# A nanobody against the bacterial ribosomal protein bS6

The most distinctive residue at this site on bS6, a protein of the bacterial small ribosomal subunit, is a loop tryptophan that sits beside strands rich in charged side chains. The binder is a nanobody of 114 residues. All structures and binding outcomes here are computed predictions, and none has been measured.

Target: MRPYELMVLIHPDTEEVKAQVDEISEVIKGLGGEFLKADIWGKRRLAYPVNKQIEGYYALLDFNLEPSKVSEIDRLLKLRDRVLRHLIVRLDEE

Starting nanobody: QVQLVETGGGLVQPGGSLRLSCTASGFLFSSRRTTWYRQAPGKQRELVAVITSATGETYYTDSVRGRFTISRDNTKNMVYLQMNSLKPEDTAVYYCNVSGSNSWGQGTQVTVSS

The predicted pose of the binder on its target:
């Protein structure tokens, strides 16, 4: 397994942001990953509109996963209505 | 394995200031998101401040915005938390951690009391 950081931008009307983050952590575990921790930012103004939203919640999730499963994370996150944008970064690439 | 050491805590009166330091072995802070957290007795650990790896963007929880400043010195490979206008509500053990790690230091105690 390799270390990754997932940034998600969550819709500003979300009532339970932690619940959304917890659901994403379960997706990671379901692919055989190890969830480590998450930093959840409060609602924050965006530099530009995303999907017609000018605000959103950032969450940063740290996890370990087999590299071959990263494309499946990417696919599954695109299906979540409350996730406006995401980015996955491999932390041990230099 | 990432190892983190927090220093700089102490006893201070309301309105006072402290500067916390985060040092690490085995990585560069410039390559990782760094977050300061705090944990008061009987409460869960909460996010205080974040500095991003790439742009150095910062984020602060509402209760500390305008009073605390997170910063990174890449030359010294250190991250700091400057805490000004301290209040009794800021009393906690303060921890730093980085992206990709679930290993925690012992933290540094900050006590704000008259």
């Amino acid at each position: 397994m390799r270390p990754y950081e997932l940034m998600v931008l969550i819709h500003p009307d979300t009532e339970e942001v932690k619940a959304q983050v917890d659901e994403i952590s379960e997706v990671i575990k379901g692919l055989g990953g190890e969830f480590l921790k998450a930093d959840i930012w409060g609602k924050r103004r965006l530099a530009y509109p995303v999907n017609k939203q000018i605000e959103g919640y950032y969450a940063l999730l740290d996890f370990n996963l087999e590299p071959s499963k990263v494309s499946e994370i990417d696919r599954l996150l695109k299906l979540r209505d409350r996730v406006l944008r995401h980015l996955i970064v491999r932390l041990d690439e230099e | 394995q990432v190892q983190l050491v927090e220093t700089g805590g102490g006893l201070v009166q309301p309105g006072g200031s402290l500067r916390l330091s985060c040092t690490a072995s085995g990585f560069l802070f410039s390559s990782r998101r760094t977050t300061w957290y705090r944990q008061a007795p009987g409460k869960q650990r909460e996010l205080v401040a974040v500095i991003t790896s790439a742009t150095g963007e910062t984020y602060y929880t509402d209760s500390v915005r305008g009073r605390f400043t997170i910063s990174r010195d890449n030359t010294k490979n250190m991250v700091y938390l400057q805490m000004n206008s301290l209040k009794p509500e800021d009393t906690a053990v303060y921890y730093c951690n980085v992206s990709g790690s679930n290993s925690w230091g012992q933290g540094t105690q900050v006590t704000v009391s008259s």

Numbering runs sequentially along each chain, with no antibody scheme. In the starting model, the binder's CDR2 gathers around that tryptophan, W41, and reaches the target's G42 and R44. From CDR1, R33 forms salt bridges with the target's E5, D39 and D62, while T35 and the framework residue Y37 hydrogen-bond to D39. CDR3 runs past the target's L36, K37, D62 and L91. Each trial applies its swaps to the incumbent, the best design up to that point.

## Trial 1: T35H/G100V

The takeaway for T35H/G100V is that predicted binding deteriorates sharply. In the incumbent, T35 in CDR1 packs against and hydrogen-bonds to the target's D39, and the backbone of G100 in CDR3 bonds to D62. The variant cannot be placed reliably on the target. Both new side chains are bulkier and could crowd these close contacts, but their effects cannot be separated.

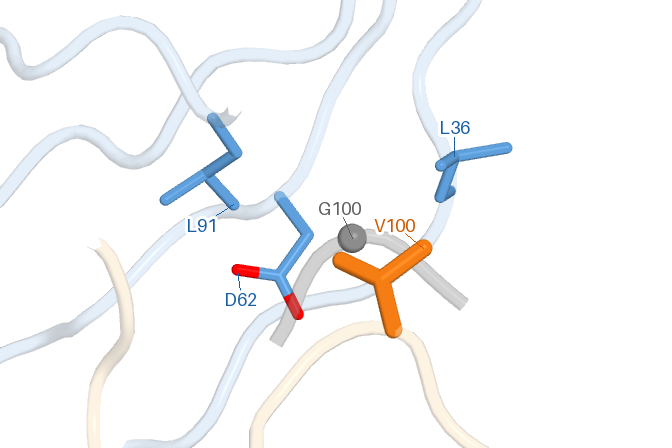
G100V near the target's L36, D62 and L91, with the old side chain in gray, the new one in orange and target residues in blue. Dashes in these pictures mark polar contacts in a single prediction; the text counts only contacts that most of the models share.

## Trial 2: V98I

Set against the incumbent, V98I is predicted to bind about the same. This CDR3 position hydrogen-bonds to the target's K37 through its backbone, and isoleucine does so just as valine did, which probably explains the indifference. The binder's S99 slips away from the target's L91 at little apparent cost. V98 stays.

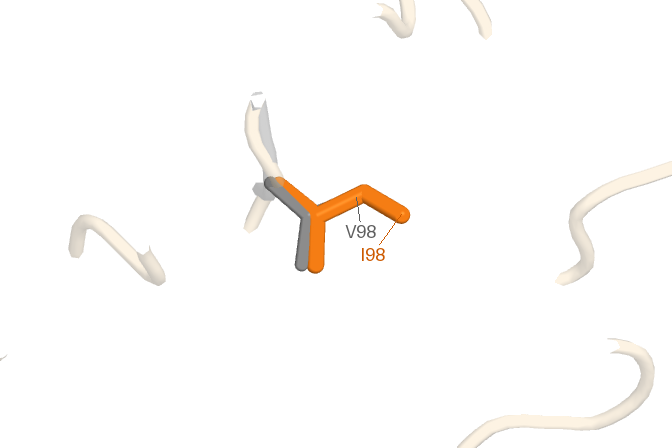
V98I, with no target residue near enough to be drawn.

## Trial 3: Y59N/N102G

Computed binding after Y59N/N102G is far worse than the incumbent's. Y59 in CDR2 normally lies against the target's W41 and hydrogen-bonds to the backbone of G42, while N102 in CDR3 rests on L36. No dependable pose emerges for the variant. Both swaps remove contact surface, and either could be responsible.

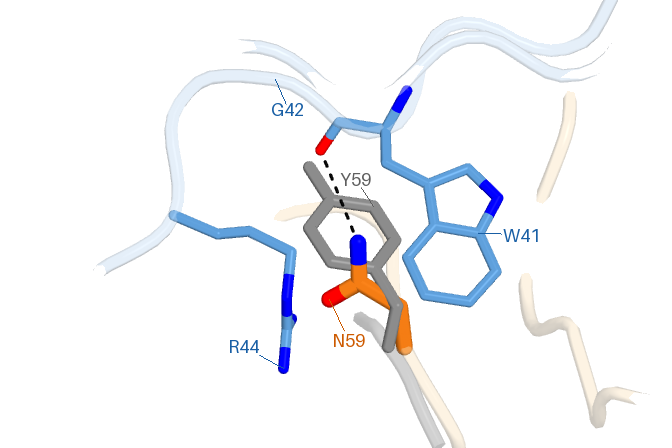
Y59N beside the target's W41, G42 and R44.

## Trial 4: S99E

With S99E installed, the nanobody is expected to be a much poorer binder. S99 in CDR3 touches the target's L91, and with glutamate there the model finds no convincing arrangement of the complex. A longer side chain may simply not fit, and a negative charge near the target's E5 and D62 could add to the strain.

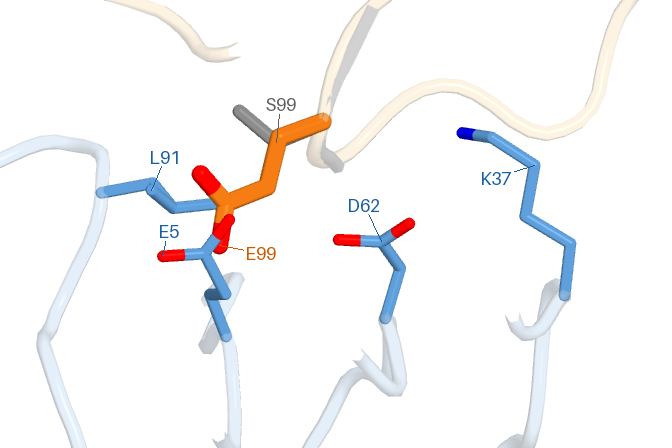
S99E laid onto the earlier design's pose, among the target's E5, K37, D62 and L91.

## Trial 5: V50W/S101Y

V50W/S101Y leaves the nanobody with far lower predicted affinity. V50 in CDR2 sits against the target's W41, and the backbone of S101 in CDR3 bonds to K37. The variant's placement is too uncertain to read contacts from. Putting large rings where small residues meet the target suggests crowding, though at which position is unclear.

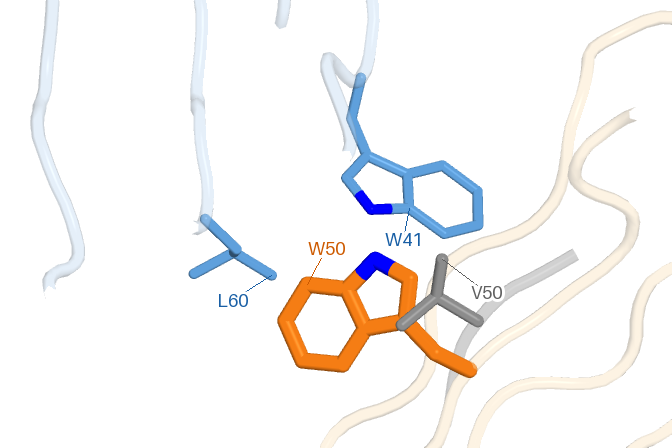
V50W next to the target's W41 and L60.

## Trial 6: T52L/E57Y

The T52L/E57Y variant is modelled as binding more strongly than the incumbent. Both positions lie in CDR2. L52 packs against the target's W41 as threonine did, but offers a larger, wholly nonpolar surface. Y57 gives up the glutamate's salt bridge to the target's R44 for a hydrogen bond, and also leans on W41. Better covering of the tryptophan is a plausible reason for the gain, though neither swap can take the credit alone. This design becomes the incumbent.

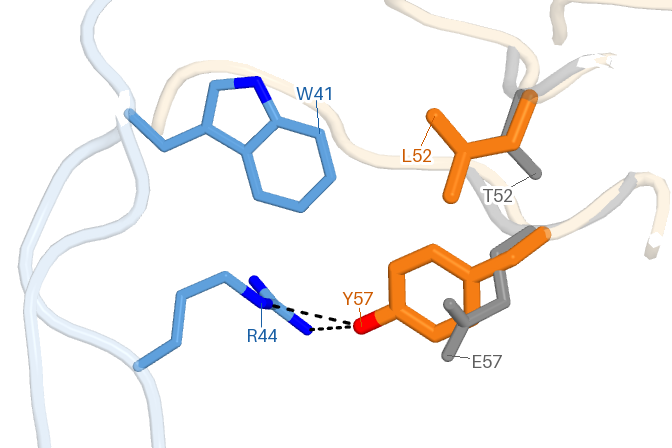
T52L and E57Y with the target's W41 and R44.

## Trial 7: G100D

For G100D, the takeaway is a drop in predicted binding. The backbone hydrogen bond from this CDR3 glycine to the target's D62 disappears, and the aspartate settles against L91 instead. The binder's R32 loses L91, while S99 picks up a backbone bond to K37. Any side chain here may disturb the loop's close approach, and a carboxylate would also be repelled by D62. G100 stays.

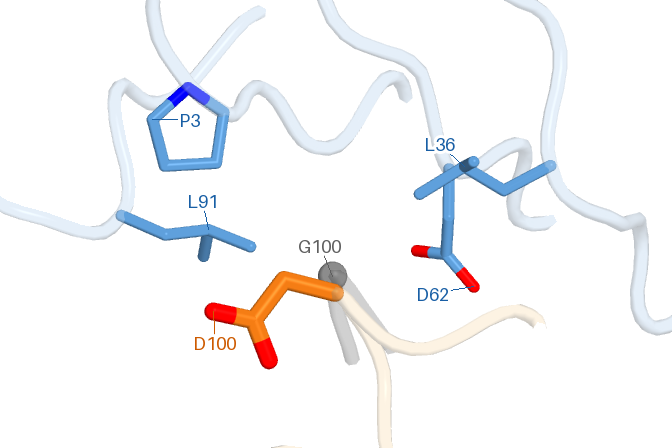
G100D among the target's P3, L36, D62 and L91.

## Trial 8: Y59F

Y59F versus the incumbent comes out far weaker in the prediction. Phenylalanine keeps the ring's packing against the target's W41 and R44, but has no hydroxyl to bond to the backbone of G42. The binder's T35 also loses its hydrogen bond to D39. So large a penalty for one oxygen atom suggests that the G42 bond helps hold the whole nanobody in register.

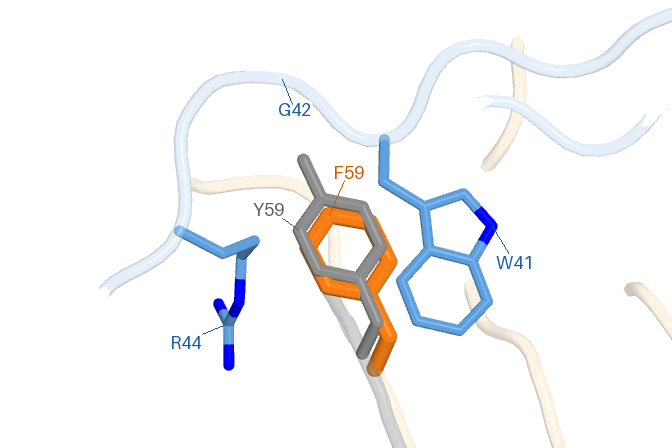
Y59F alongside the target's W41, G42 and R44.

## Trial 9: Y57V/N102Y

Expected binding after Y57V/N102Y is much worse than the incumbent's. In CDR2, V57 has no lasting contact with the target, where tyrosine met W41 and R44. In CDR3, Y102 rests on L36 as asparagine did. The target's R44 also parts from the binder's Y59 and from the similarly charged R65. This trial alone cannot say which swap does the damage.

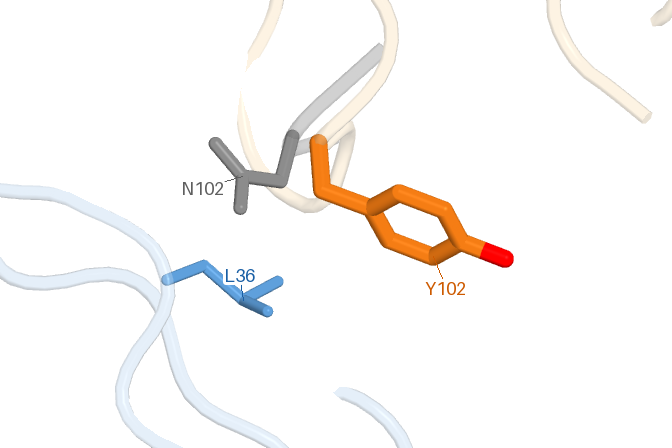
N102Y by the target's L36.

## Trial 10: N97V/S99T

Carrying N97V/S99T, the nanobody is predicted to be a markedly inferior binder. In the incumbent these CDR3 residues touch the target's K37 and L91 respectively, and the variant has no trustworthy pose. Both replacements branch close to the backbone, which might hinder the loop from lying against the target, but neither is tested alone.

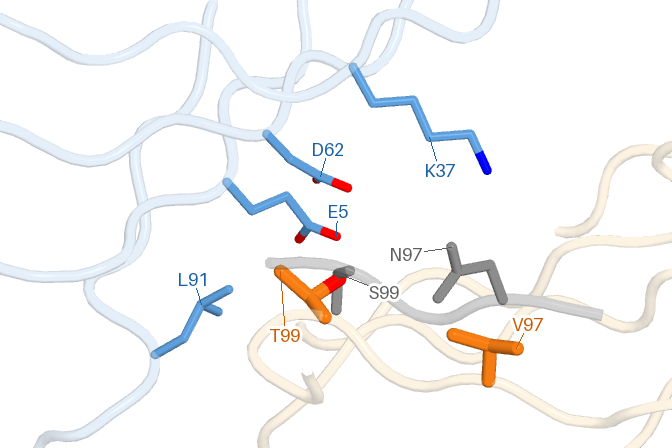
N97V and S99T near the target's E5, K37, D62 and L91.

## Trial 11: Y57V

Y57V on its own raises the nanobody's predicted affinity. Valine only grazes the target's R44, giving up the tyrosine's hydrogen bond to it and the packing on W41. Meanwhile the binder's T58 recovers the backbone bond to R44 that it had at the start, Y59 stops leaning on R44, and the binder's R65 no longer sits near that positive charge. A smaller residue at 57 may let R44 settle more comfortably.

The result also points to N102Y as the liability in trial 9, at least alongside V57, although its retained L36 contact does not explain why. The design with L52 and V57 is now the incumbent.

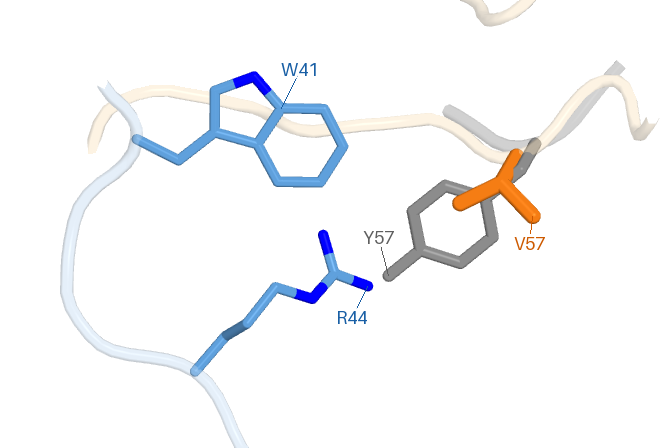
Y57V with the target's W41 and R44.

## Trial 12: Y59A

The Y59A variant is computed to bind far less strongly than the incumbent. Alanine scarcely reaches the target's W41 and R44, and the packing and hydrogen bond to G42 are gone. The binder's L47 gains contact with W41, but L52 loses it, T35 lets go of D39, and R65 again approaches the target's R44. Removing the tyrosine seems to shift the interface well beyond its own position.

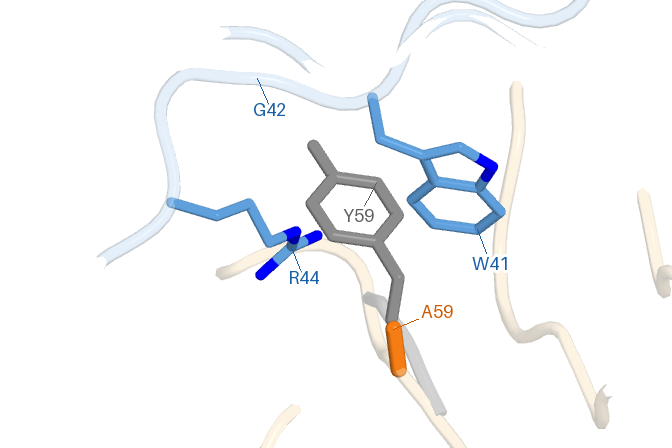
Y59A facing the target's W41, G42 and R44.

## Trial 13: Y59N

The takeaway for Y59N alone is a steep fall in predicted binding. Asparagine touches the target's W41 and R44 and hydrogen-bonds to R44, but misses the G42 backbone. The binder's T35 and L47 gain contact with W41, while packing is lost between T35 and D39, L52 and W41, and N97 and K37. A shorter polar residue bonding elsewhere is apparently no substitute, and this swap could by itself account for trial 3.

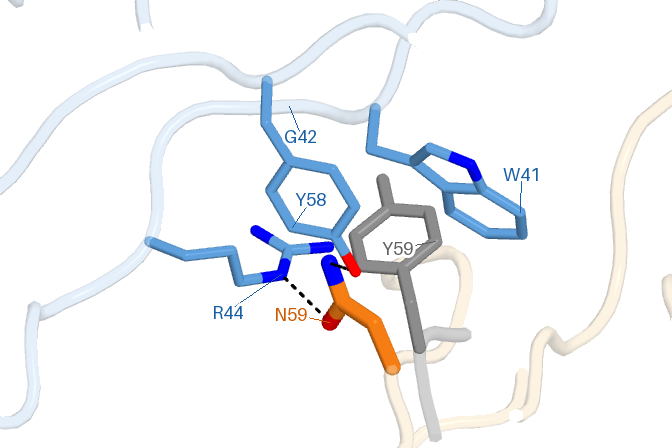
Y59N amid the target's W41, G42, R44 and Y58.

## Trial 14: T35E/L52D

Compared with the incumbent, T35E/L52D is expected to bind much more weakly. The model cannot settle on a pose. In the incumbent's geometry, E35 would replace a hydrogen-bond partner of the target's D39 with a like charge, and D52 would put a carboxylate where leucine covers W41. Both look unfavorable, and the blame cannot be divided.

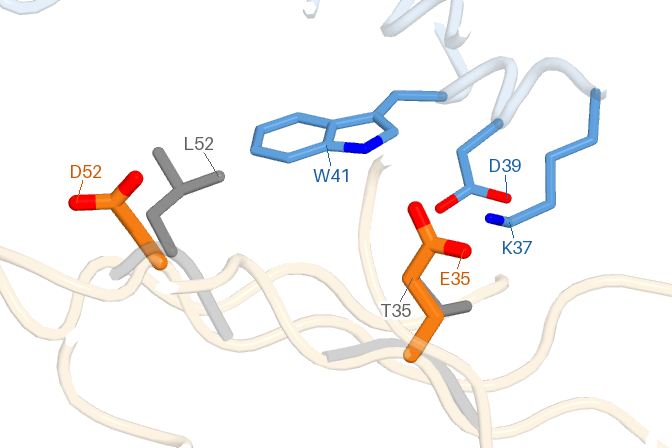
T35E and L52D laid onto the earlier design's pose, near the target's K37, D39 and W41.

## Trial 15: Y59E/S99Y

Predicted binding after Y59E/S99Y falls far below the incumbent's. No credible complex is found. Glutamate at 59 lacks the ring and hydroxyl that served the target's W41 and G42, and tyrosine at 99 adds bulk where a serine met L91. Single swaps at each position have already been costly, so either might suffice here.

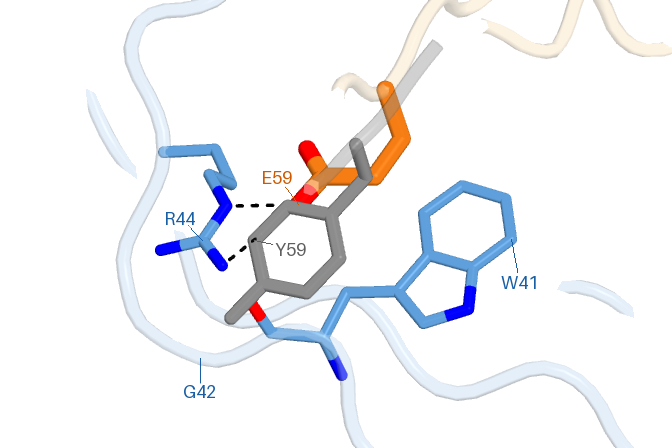
Y59E close to the target's W41, G42 and R44.

## Trial 16: Y59H

With Y59H in place, the nanobody is modelled as a far inferior binder. Histidine still packs against the target's W41, but its hydrogen bond goes to the backbone of W41 instead of G42. The binder's T35 and N97 lose their packing on D39 and K37. Even a polar ring falls short, probably because it lacks tyrosine's reach.

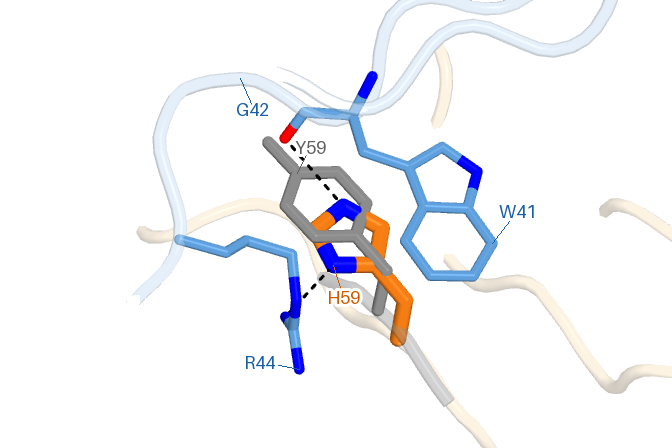
Y59H against the target's W41, G42 and R44.

## Trial 17: F29L/R33S

F29L/R33S greatly reduces the nanobody's predicted affinity. Both residues are in CDR1. F29 has no persistent target contact, whereas R33 pairs with the target's E5, D39 and D62 and packs on L60, despite lying near the positive K37. The variant has no reliable pose. Losing the arginine is the likelier cause, but F29 could help shape the loop and is not tested separately.

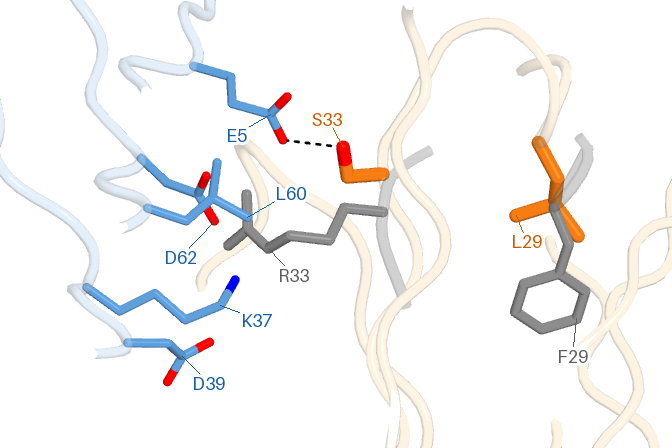
F29L and R33S with the target's E5, K37, D39, L60 and D62.

## The final design

The best design is that of trial 11, which differs from the start by T52L/E57V. It is predicted to bind better than the starting nanobody, and its interface is modelled with confidence.

Final nanobody: QVQLVETGGGLVQPGGSLRLSCTASGFLFSSRRTTWYRQAPGKQRELVAVILSATGVTYYTDSVRGRFTISRDNTKNMVYLQMNSLKPEDTAVYYCNVSGSNSWGQGTQVTVSS

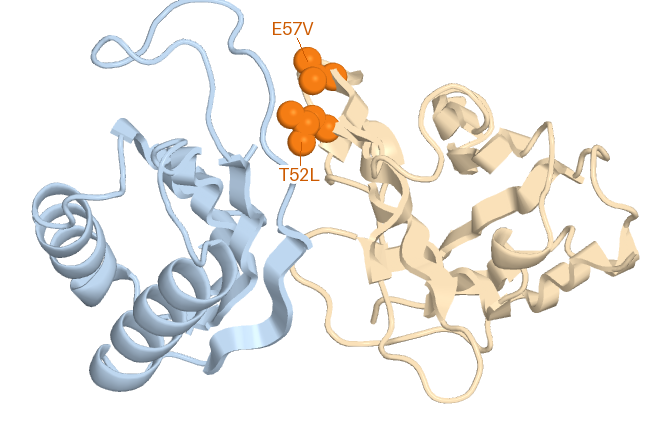
The whole final complex, with the target in pale blue, the binder in pale orange and the side chains that differ from the start as orange spheres.

## What this target wants from a binder

The predictions favor tyrosine at binder position 59 above all, with its ring against the target's W41 and its hydroxyl reaching the G42 backbone. Phenylalanine, histidine, asparagine and alanine each carry a heavy computed penalty. Around W41, the favored design adds nonpolar cover from V50 and L52, although leucine's contribution was never isolated. At 57, valine is preferred to tyrosine, and the final design meets the target's R44 through the backbone of T58 without a salt bridge.

On the acidic strands, the favored arrangement keeps R33 among the target's E5, D39 and D62, with the hydroxyls of T35 and Y37 bonding to D39. That advice rests on modelled contacts and, for 33 and 35, on paired swaps.

CDR3 appears to work largely through backbone bonds to the target's K37 and D62. The predictions favor keeping the small S99 and G100, along with N97 and N102, while 98 accepts valine or isoleucine. They argue against acidic residues at 99 or 100, tyrosine at 102, and any swap that gives up the bond from Y59 to G42.